Antibody variants against a rhodanese-like protein from Myxococcia

A protein surface that mixes acidic, basic and nonpolar groups poses a chemical problem: a binder must cover the greasy parts while replacing the water it strips from the polar ones. This site on a rhodanese-like domain-containing protein from Myxococcia is such a surface, built mostly from helices and loops, and the binder was an antibody Fv. All structures and binding effects described here were computed, and none was measured.

Target sequence: MRTIILSLLLTFVLAGCKDTNPSAAAEPASAEKSEPAMSVISVEDADKALQSGAVAVDANSEKTRKKNGTVPDAVILTSSYKYDLAQLPEDKSKDLIFYCSNTNCTASDAAAERASTNGYENVHIMREGIKGWKDAGKATKAYPQS

Starting Fv: VH: QVQLQESGPGLVKPSETLSLTCTVSGFSLSSSKLHWVRQAPGKGLEWLGVIAYGGSTNYNTPFTSRLTISVDTSKNQFSLKLSSVTAADTAVYYCARLFFESLDHWGQGTLVTVSS VL: EIVLTQSPDFQSVTPKEKVTITCRASQSDNILLHWYQQKPDQSPKLLIKHADELESGIPSRFSGSGSGTDFTLTINSLEAEDAATYYCQQRGSYPVTFGQGTKLEIK

The two are predicted to dock like this:
Amino acid sequence: MRTIILSLLLTFVLAGCKDTNPSAAAEPASAEKSEPAMSVISVEDADKALQSGAVAVDANSEKTRKKNGTVPDAVILTSSYKYDLAQLPEDKSKDLIFYCSNTNCTASDAAAERASTNGYENVHIMREGIKGWKDAGKATKAYPQS
Amino acid sequence: QVQLQESGPGLVKPSETLSLTCTVSGFSLSSSKLHWVRQAPGKGLEWLGVIAYGGSTNYNTPFTSRLTISVDTSKNQFSLKLSSVTAADTAVYYCARLFFESLDHWGQGTLVTVSS
Amino acid sequence: EIVLTQSPDFQSVTPKEKVTITCRASQSDNILLHWYQQKPDQSPKLLIKHADELESGIPSRFSGSGSGTDFTLTINSLEAEDAATYYCQQRGSYPVTFGQGTKLEIK
Repeated sequence: MRTIILSLLLTFVLAGCKDTNPSAAAEPASAEKSEPAMSVISVEDADKALQSGAVAVDANSEKTRKKNGTVPDAVILTSSYKYDLAQLPEDKSKDLIFYCSNTNCTASDAAAERASTNGYENVHIMREGIKGWKDAGKATKAYPQS
Repeated sequence: QVQLQESGPGLVKPSETLSLTCTVSGFSLSSSKLHWVRQAPGKGLEWLGVIAYGGSTNYNTPFTSRLTISVDTSKNQFSLKLSSVTAADTAVYYCARLFFESLDHWGQGTLVTVSS
Repeated sequence: EIVLTQSPDFQSVTPKEKVTITCRASQSDNILLHWYQQKPDQSPKLLIKHADELESGIPSRFSGSGSGTDFTLTINSLEAEDAATYYCQQRGSYPVTFGQGTKLEIK
């Protein structure tokens, strides 16, 4: 069960207004977001998910995109860690598949973590990146050279 | 509150296996990655490796043949094993949590001396 | 592998002075750069995320800047408690790497 509940939070969140004894101290204001929840997805499973309405999210640099292209129809992030969340689908239940260049690249991890901690419920990382996508024979979209 | 604490023997003989644990609390193991970093006396920080949620690892190149990082979720413990140690492996060993893209909490570190 | 080269390796400084430490990356791609402070006999402590984002609880005299391959940590008015070794770190690509460190001492 993909948890709409998102663990609604840290255990001490419940110390506020509905605990059994009102003597509980006021909670800190900083614990509203859930901890990151992300899964790893293979190139083949990512491809299937994209065919079923998932959204690919490209966390690469422009240099990498110019060299390798992108997954077709991918959202192109302006930064791997500071991107505007409005670039992502408004529907936070959408399956998102973040990727970057290859198995050693961590930019997709940073991008996915930002989405996950901001309410996106179905965040996946295609660990093999655009290189694994291409090695598996999947189509790419050329990225403008200028 | 987030806490990490390294433990293990402070003295290891050359050619044996260095074995450490990092006991954690205050955060979900499945939502964070755990890094191991070491520091030889008087030297800089050297990254050893990471374990991600789901158990996958990435090791620094010089250590790929000797290093194993693992997790025991029932005990809230991460483990590091480094085989075939030499005096060059004498260092303070840290575990550190990756959260929101940075190593935001570090253990106190534990000194391991490899006696010649 | 991304090599981070810090400058200087060591600096003896007077309180109240402005201190600048640089970190140069061997490539401009995939740099997620952070700064850490390590006081003697202590664990590293996160100061700055993503080149310029001051971590909560860190005094405002610390700041960071830079992009591409060149990054700078600045201490605007040095305090005695700032005597420490400072490390830059990137995690944008495995292996994660640190600069060699810059040690600051009080004159």

Binder residues carry H: for the heavy chain or L: for the light chain, and residues without a prefix belong to the target. Numbering runs sequentially along each chain and follows no antibody scheme. Each variant was made from, and compared with, the reference, meaning the best design up to that point.

Variant 1. L:E53→A was expected to reduce affinity, so the starting design remained the reference. The glutamate, in CDR-L2, had only grazed Y81 and K82, yet with alanine the complex could not be modelled reliably. Losing a negative charge near K82 may have mattered, but such marginal contacts explain little.

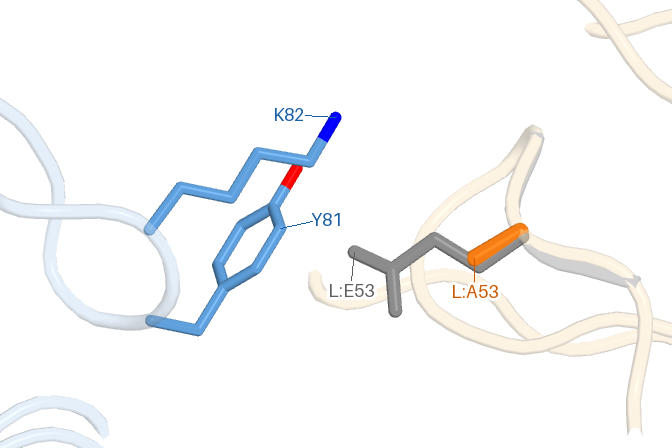
L:E53→A is laid onto the earlier pose beside Y81 and K82, with the old side chain gray, the new one orange and target residues blue. Each close-up shows one of several predicted models, with close polar atoms joined by dashes; the text goes by what most predictions agree on, which may be fewer bonds.

Variant 2. L:E53→L was expected to hurt binding and was dropped. Leucine is closer to glutamate in size and could in principle lie against Y81, but again no dependable pose emerged. Both replacements were nonpolar, which suggests that charge or polarity counted for more here than bulk.

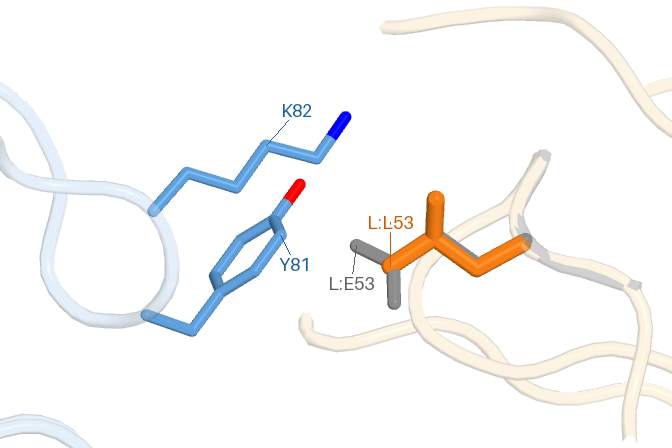
L:E53→L is laid onto the earlier pose near Y81 and K82.

Variant 3. H:A52→Q was expected to enhance affinity and became the reference. Alanine at this CDR-H2 position had made no lasting contact, whereas glutamine just reached D109 and R127. An amide can both donate and accept hydrogen bonds, which plausibly suits an acid and a base lying together. The binder also shifted on the target, so the gain may not have been purely local.

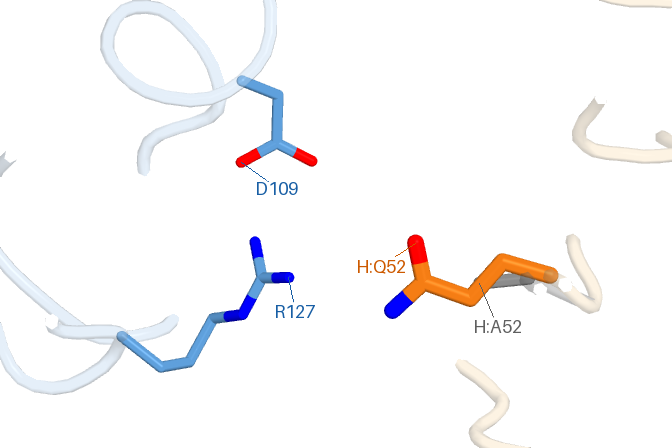
H:A52→Q is shown with D109 and R127, the old binder laid onto the new pose.

Variant 4. H:K33→Y was expected to help greatly and was carried forward. The lysine, in CDR-H1, had formed a salt bridge with D109 but sat close to the positive R127. Tyrosine hydrogen-bonded to both and rested against D109. Around it, H:Q52 packed against R127, H:Y53 gained contact with M38, and L:R91 formed a salt bridge with D109. The likely lesson is that a salt bridge can be a poor bargain when it brings like charges together.

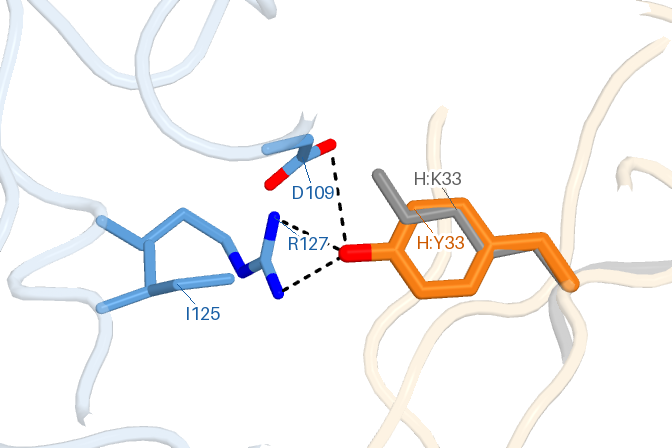
H:K33→Y is shown with D109, I125 and R127, the old binder laid onto the new pose.

Variant 5. H:E101→T/L:S56→R was expected to reduce affinity, and neither edit was kept. In CDR-H3, the glutamate had touched A110 and made a backbone hydrogen bond to E113, despite their like charges. Threonine lay against D109 and A110 and also bonded to E113, while position L:56 in CDR-L2 had no stable contact before or after. The pose moved, adding salt bridges from H:R97 to E35 and from L:K49 to E113, but detaching H:S31 from E35 and P36. The loss cannot be assigned to either edit alone.

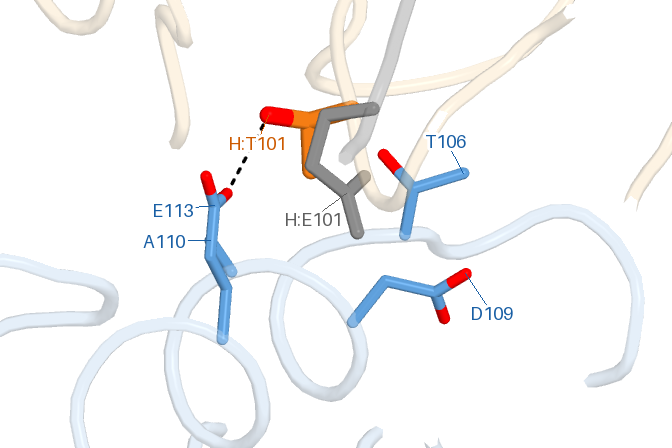
H:E101→T is shown with T106, D109, A110 and E113.

Variant 6. L:Y94→I was expected to hurt severely, and the reference stood. This CDR-L3 tyrosine had packed against N104 and T106 while its backbone hydrogen-bonded to that of N104. With isoleucine, the binder could not be placed with confidence. A side chain that branches next to the backbone may have fitted poorly where a flat ring had lain.

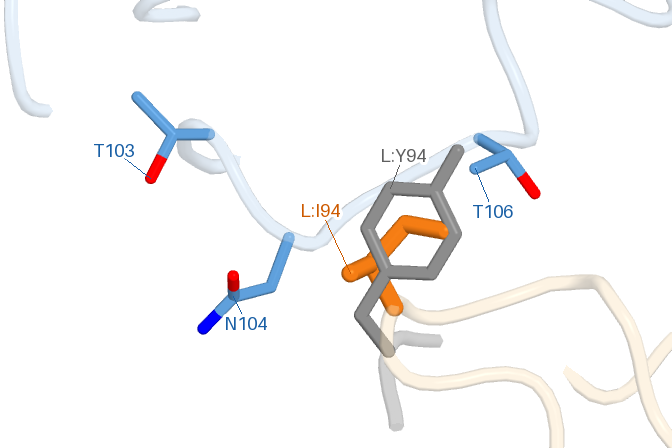
L:Y94→I is shown beside T103, N104 and T106.

Variant 7. With H:S31→E, affinity was expected to fall, and the edit was discarded. The CDR-H1 serine had hydrogen-bonded to E35 and nestled against E35 and P36. Glutamate retained the P36 contact but put a negative charge beside E35, probably exchanging an attraction for a repulsion.

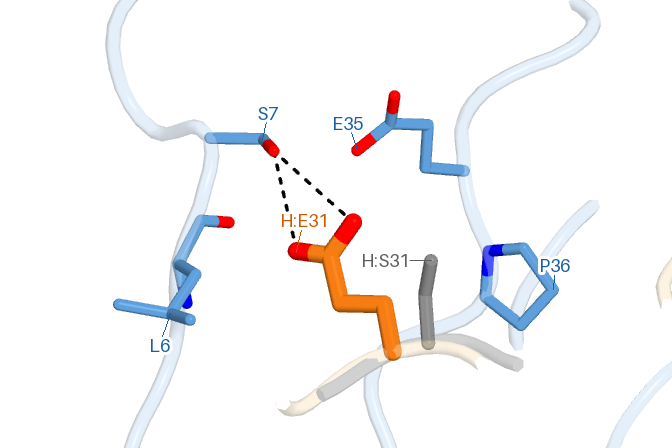
H:S31→E is shown with L6, S7, E35 and P36.

Variant 8. H:S31→L was expected to hurt and was set aside. Leucine could not reproduce the serine's hydrogen bond and only brushed P36, A37 and M38. H:Y53 gained a bond to the M38 backbone, but H:Y33 lost its bond to R127, H:Q52 its packing there, and H:F99 its contact with E35. A larger nonpolar group seems to have unsettled the neighbouring contacts.

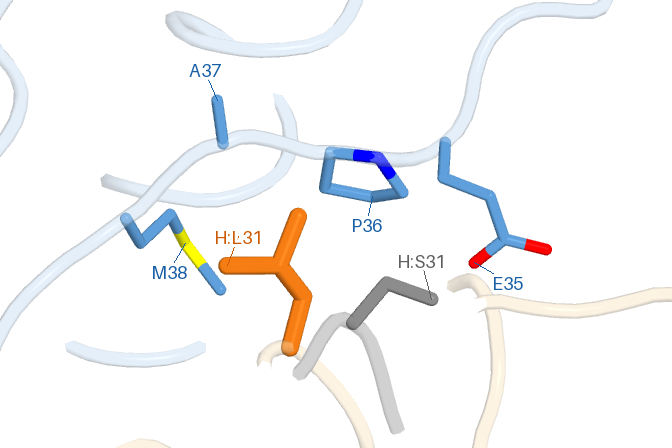
H:S31→L is shown along E35, P36, A37 and M38.

Variant 9. L:N30→S was expected to leave affinity about the same, so the reference did not change. The CDR-L1 asparagine had merely skimmed C105, and serine found no regular partner. Packing between H:S31 and P36 also lapsed, at no evident cost.

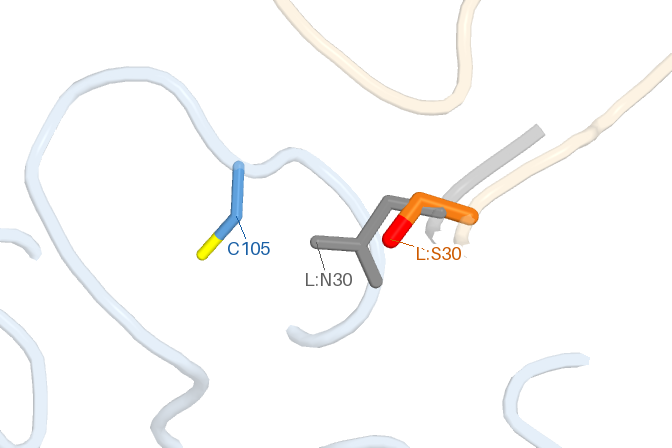
L:N30→S is shown near C105.

Variant 10. H:S31→N was expected neither to help nor to hurt, and serine was retained. Asparagine made only faint contact with E35 and P36, without the serine's hydrogen bond. That bond alone therefore cannot explain the glutamate and leucine results. A preference for a fairly small, neutral, polar side chain fits them all better.

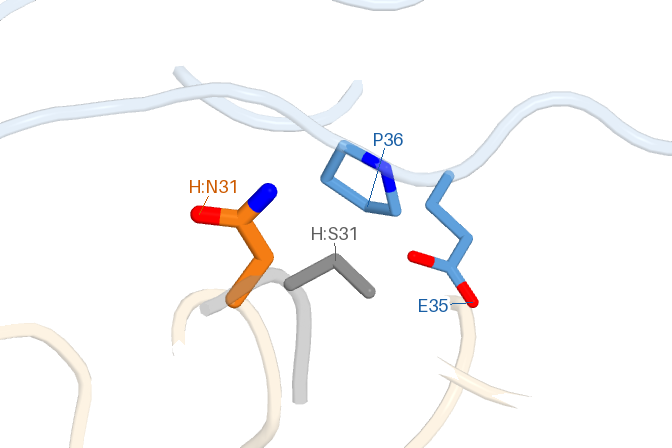
H:S31→N is shown beside E35 and P36.

Variant 11. L:Y94→L was expected to reduce affinity and was not adopted. Leucine preserved the backbone bond to N104 and the packing against N104 and T106. However, the pose shifted, H:Q52 let go of R127, and L:R91 lost its salt bridge with D109. Together with the isoleucine result, this suggests that tyrosine helped to orient the whole binder.

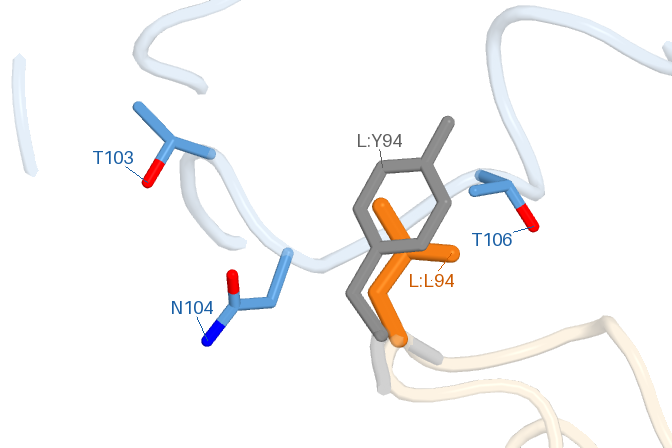
L:Y94→L is shown with T103, N104 and T106.

Variant 12. H:Y53→I was expected to help, giving a new reference. The CDR-H2 tyrosine had leaned on M38, while isoleucine reached both M38 and V40 and made a backbone hydrogen bond to R127. A branched aliphatic group probably matched this small nonpolar patch better. The predicted gain came even though H:S31 lost its packing and H:Y33 its bond to R127.

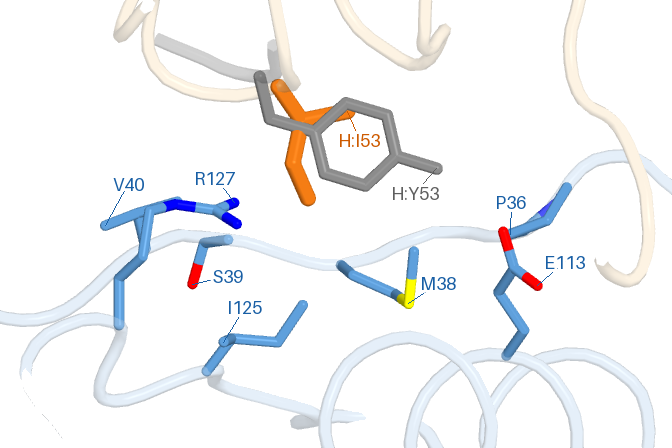
H:Y53→I is shown among target residues including M38, V40 and R127.

Variant 13. For H:F100→L, little change in affinity was expected, and phenylalanine stayed. Its ring, in CDR-H3, had lain against the target's K33 and T117. Leucine instead met E113 through packing and a backbone hydrogen bond, apparently an even trade.

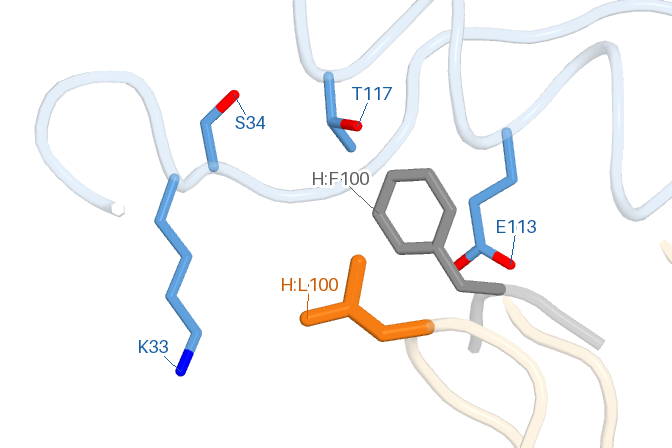
H:F100→L is shown with the target's K33, S34, E113 and T117.

Variant 14. H:L98→P was expected to be about neutral and was not taken forward. Neither residue at this CDR-H3 position engaged the target consistently. Proline restricts the backbone, which may explain the changes nearby: H:R97 gained a salt bridge with E35, while H:S28 lost its backbone bond to E35 and H:F99 its contact with P36.

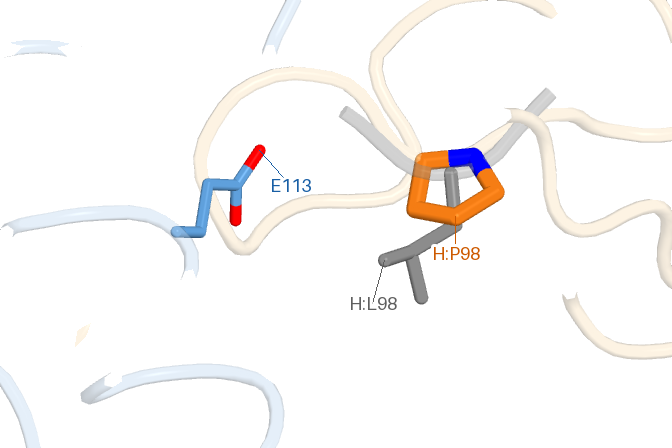
H:L98→P is shown with E113.

Variant 15. H:E101→D left predicted affinity much as it was, and the reference held. The shorter acid kept the backbone hydrogen bond to E113, but no longer touched A110 or held its charge close to E113. Lost packing and eased repulsion may have cancelled out.

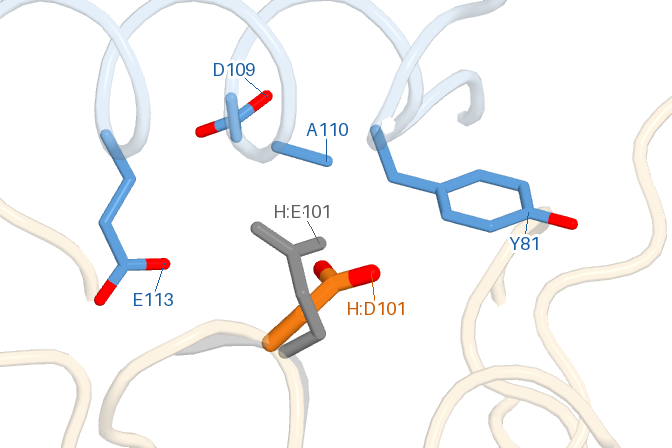
H:E101→D is shown with Y81, D109, A110 and E113.

Variant 16. H:F100→K was expected to make little difference and was not kept. Like leucine, lysine gave up the ring's contacts and bonded to E113 through its backbone, and its charge found no salt bridge. H:I53 lost contact with V40, and H:E101 its bond to E113. In this reference, position H:100 appeared to tolerate very different side chains.

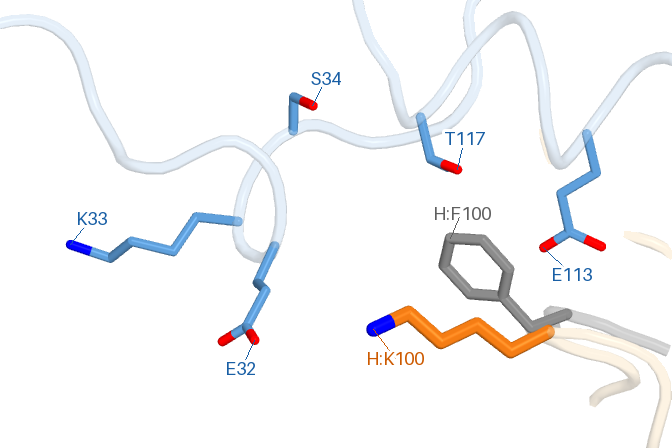
H:F100→K is shown with the target's E32, K33, S34, E113 and T117.

Variant 17. H:Y33→N/H:F99→G was expected to enhance affinity, and both edits were carried forward. Asparagine kept a hydrogen bond to D109 without the tyrosine's packing. In CDR-H3, glycine gave up the phenylalanine's contacts with E35 and P36 and scarcely reached E113. H:F100 left the target's K33 and settled against D109 and A110, and H:R97 formed a salt bridge with E35, while the hydrogen bonds from H:S28 to E35 and from H:Q52 to R127 disappeared. Removing both rings may have let CDR-H3 sit closer to the target helix, but neither edit was tested alone.

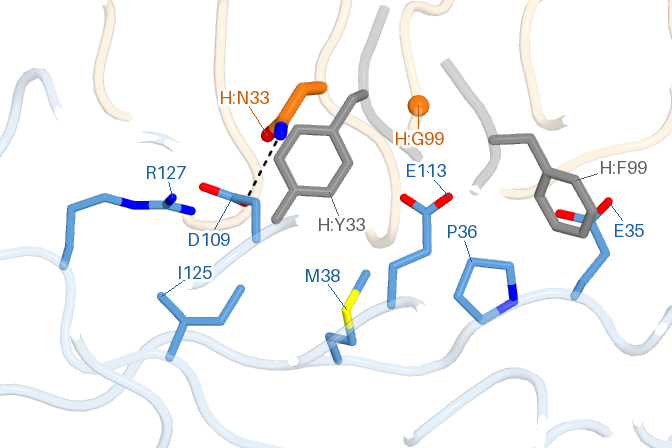
H:Y33→N/H:F99→G is shown among target residues including E35, P36, D109, E113 and R127.

Variant 17 was the best design overall and was expected to bind far better than the start, from which it differed by H:K33→N/H:A52→Q/H:Y53→I/H:F99→G.

Final Fv: VH: QVQLQESGPGLVKPSETLSLTCTVSGFSLSSSNLHWVRQAPGKGLEWLGVIQIGGSTNYNTPFTSRLTISVDTSKNQFSLKLSSVTAADTAVYYCARLGFESLDHWGQGTLVTVSS VL: EIVLTQSPDFQSVTPKEKVTITCRASQSDNILLHWYQQKPDQSPKLLIKHADELESGIPSRFSGSGSGTDFTLTINSLEAEDAATYYCQQRGSYPVTFGQGTKLEIK

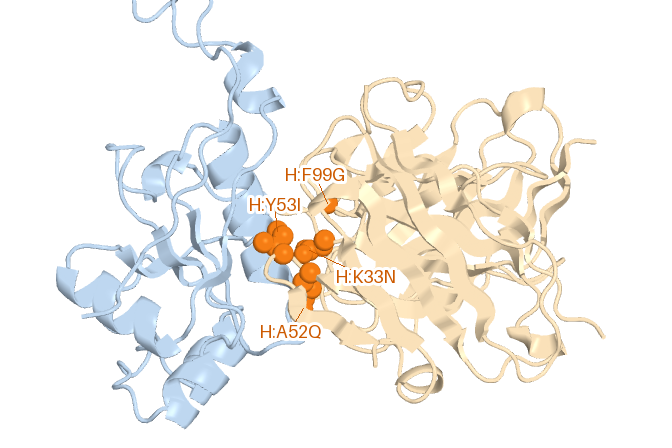
The final complex is shown with the target pale blue, the binder pale orange and the side chains that differ from the start as orange spheres.

Opposite D109 and R127, the predictions favored neutral polar side chains: glutamine at H:52, and tyrosine or asparagine at H:33, the latter tested only alongside glycine at H:99. Against M38 and V40, they preferred isoleucine to tyrosine at H:53. On the light chain, they favored keeping tyrosine at L:94 against N104 and T106, and glutamate at L:53 near K82.

The final modelled interface also rested on positions that were never varied. H:R97 paired with E35, H:N58 bonded to N104, and H:L103 lay against P36 and E113. L:D29 bonded to S61, L:L32 and L:H50 met Y81, and the backbones of L:R91 and L:G92 held T106. Among the varied positions, H:100 and H:101 bonded to E113 through their backbones, which may be why single edits there were tolerated in an earlier reference.

The predictions argued against a positive charge at H:33 beside R127, an acidic or bulky nonpolar residue at H:31 beside E35, and aliphatic replacements at L:53 or L:94. They favored placing a charge only with all its neighbours in mind, since an added salt bridge appeared in better, unchanged and worse variants alike.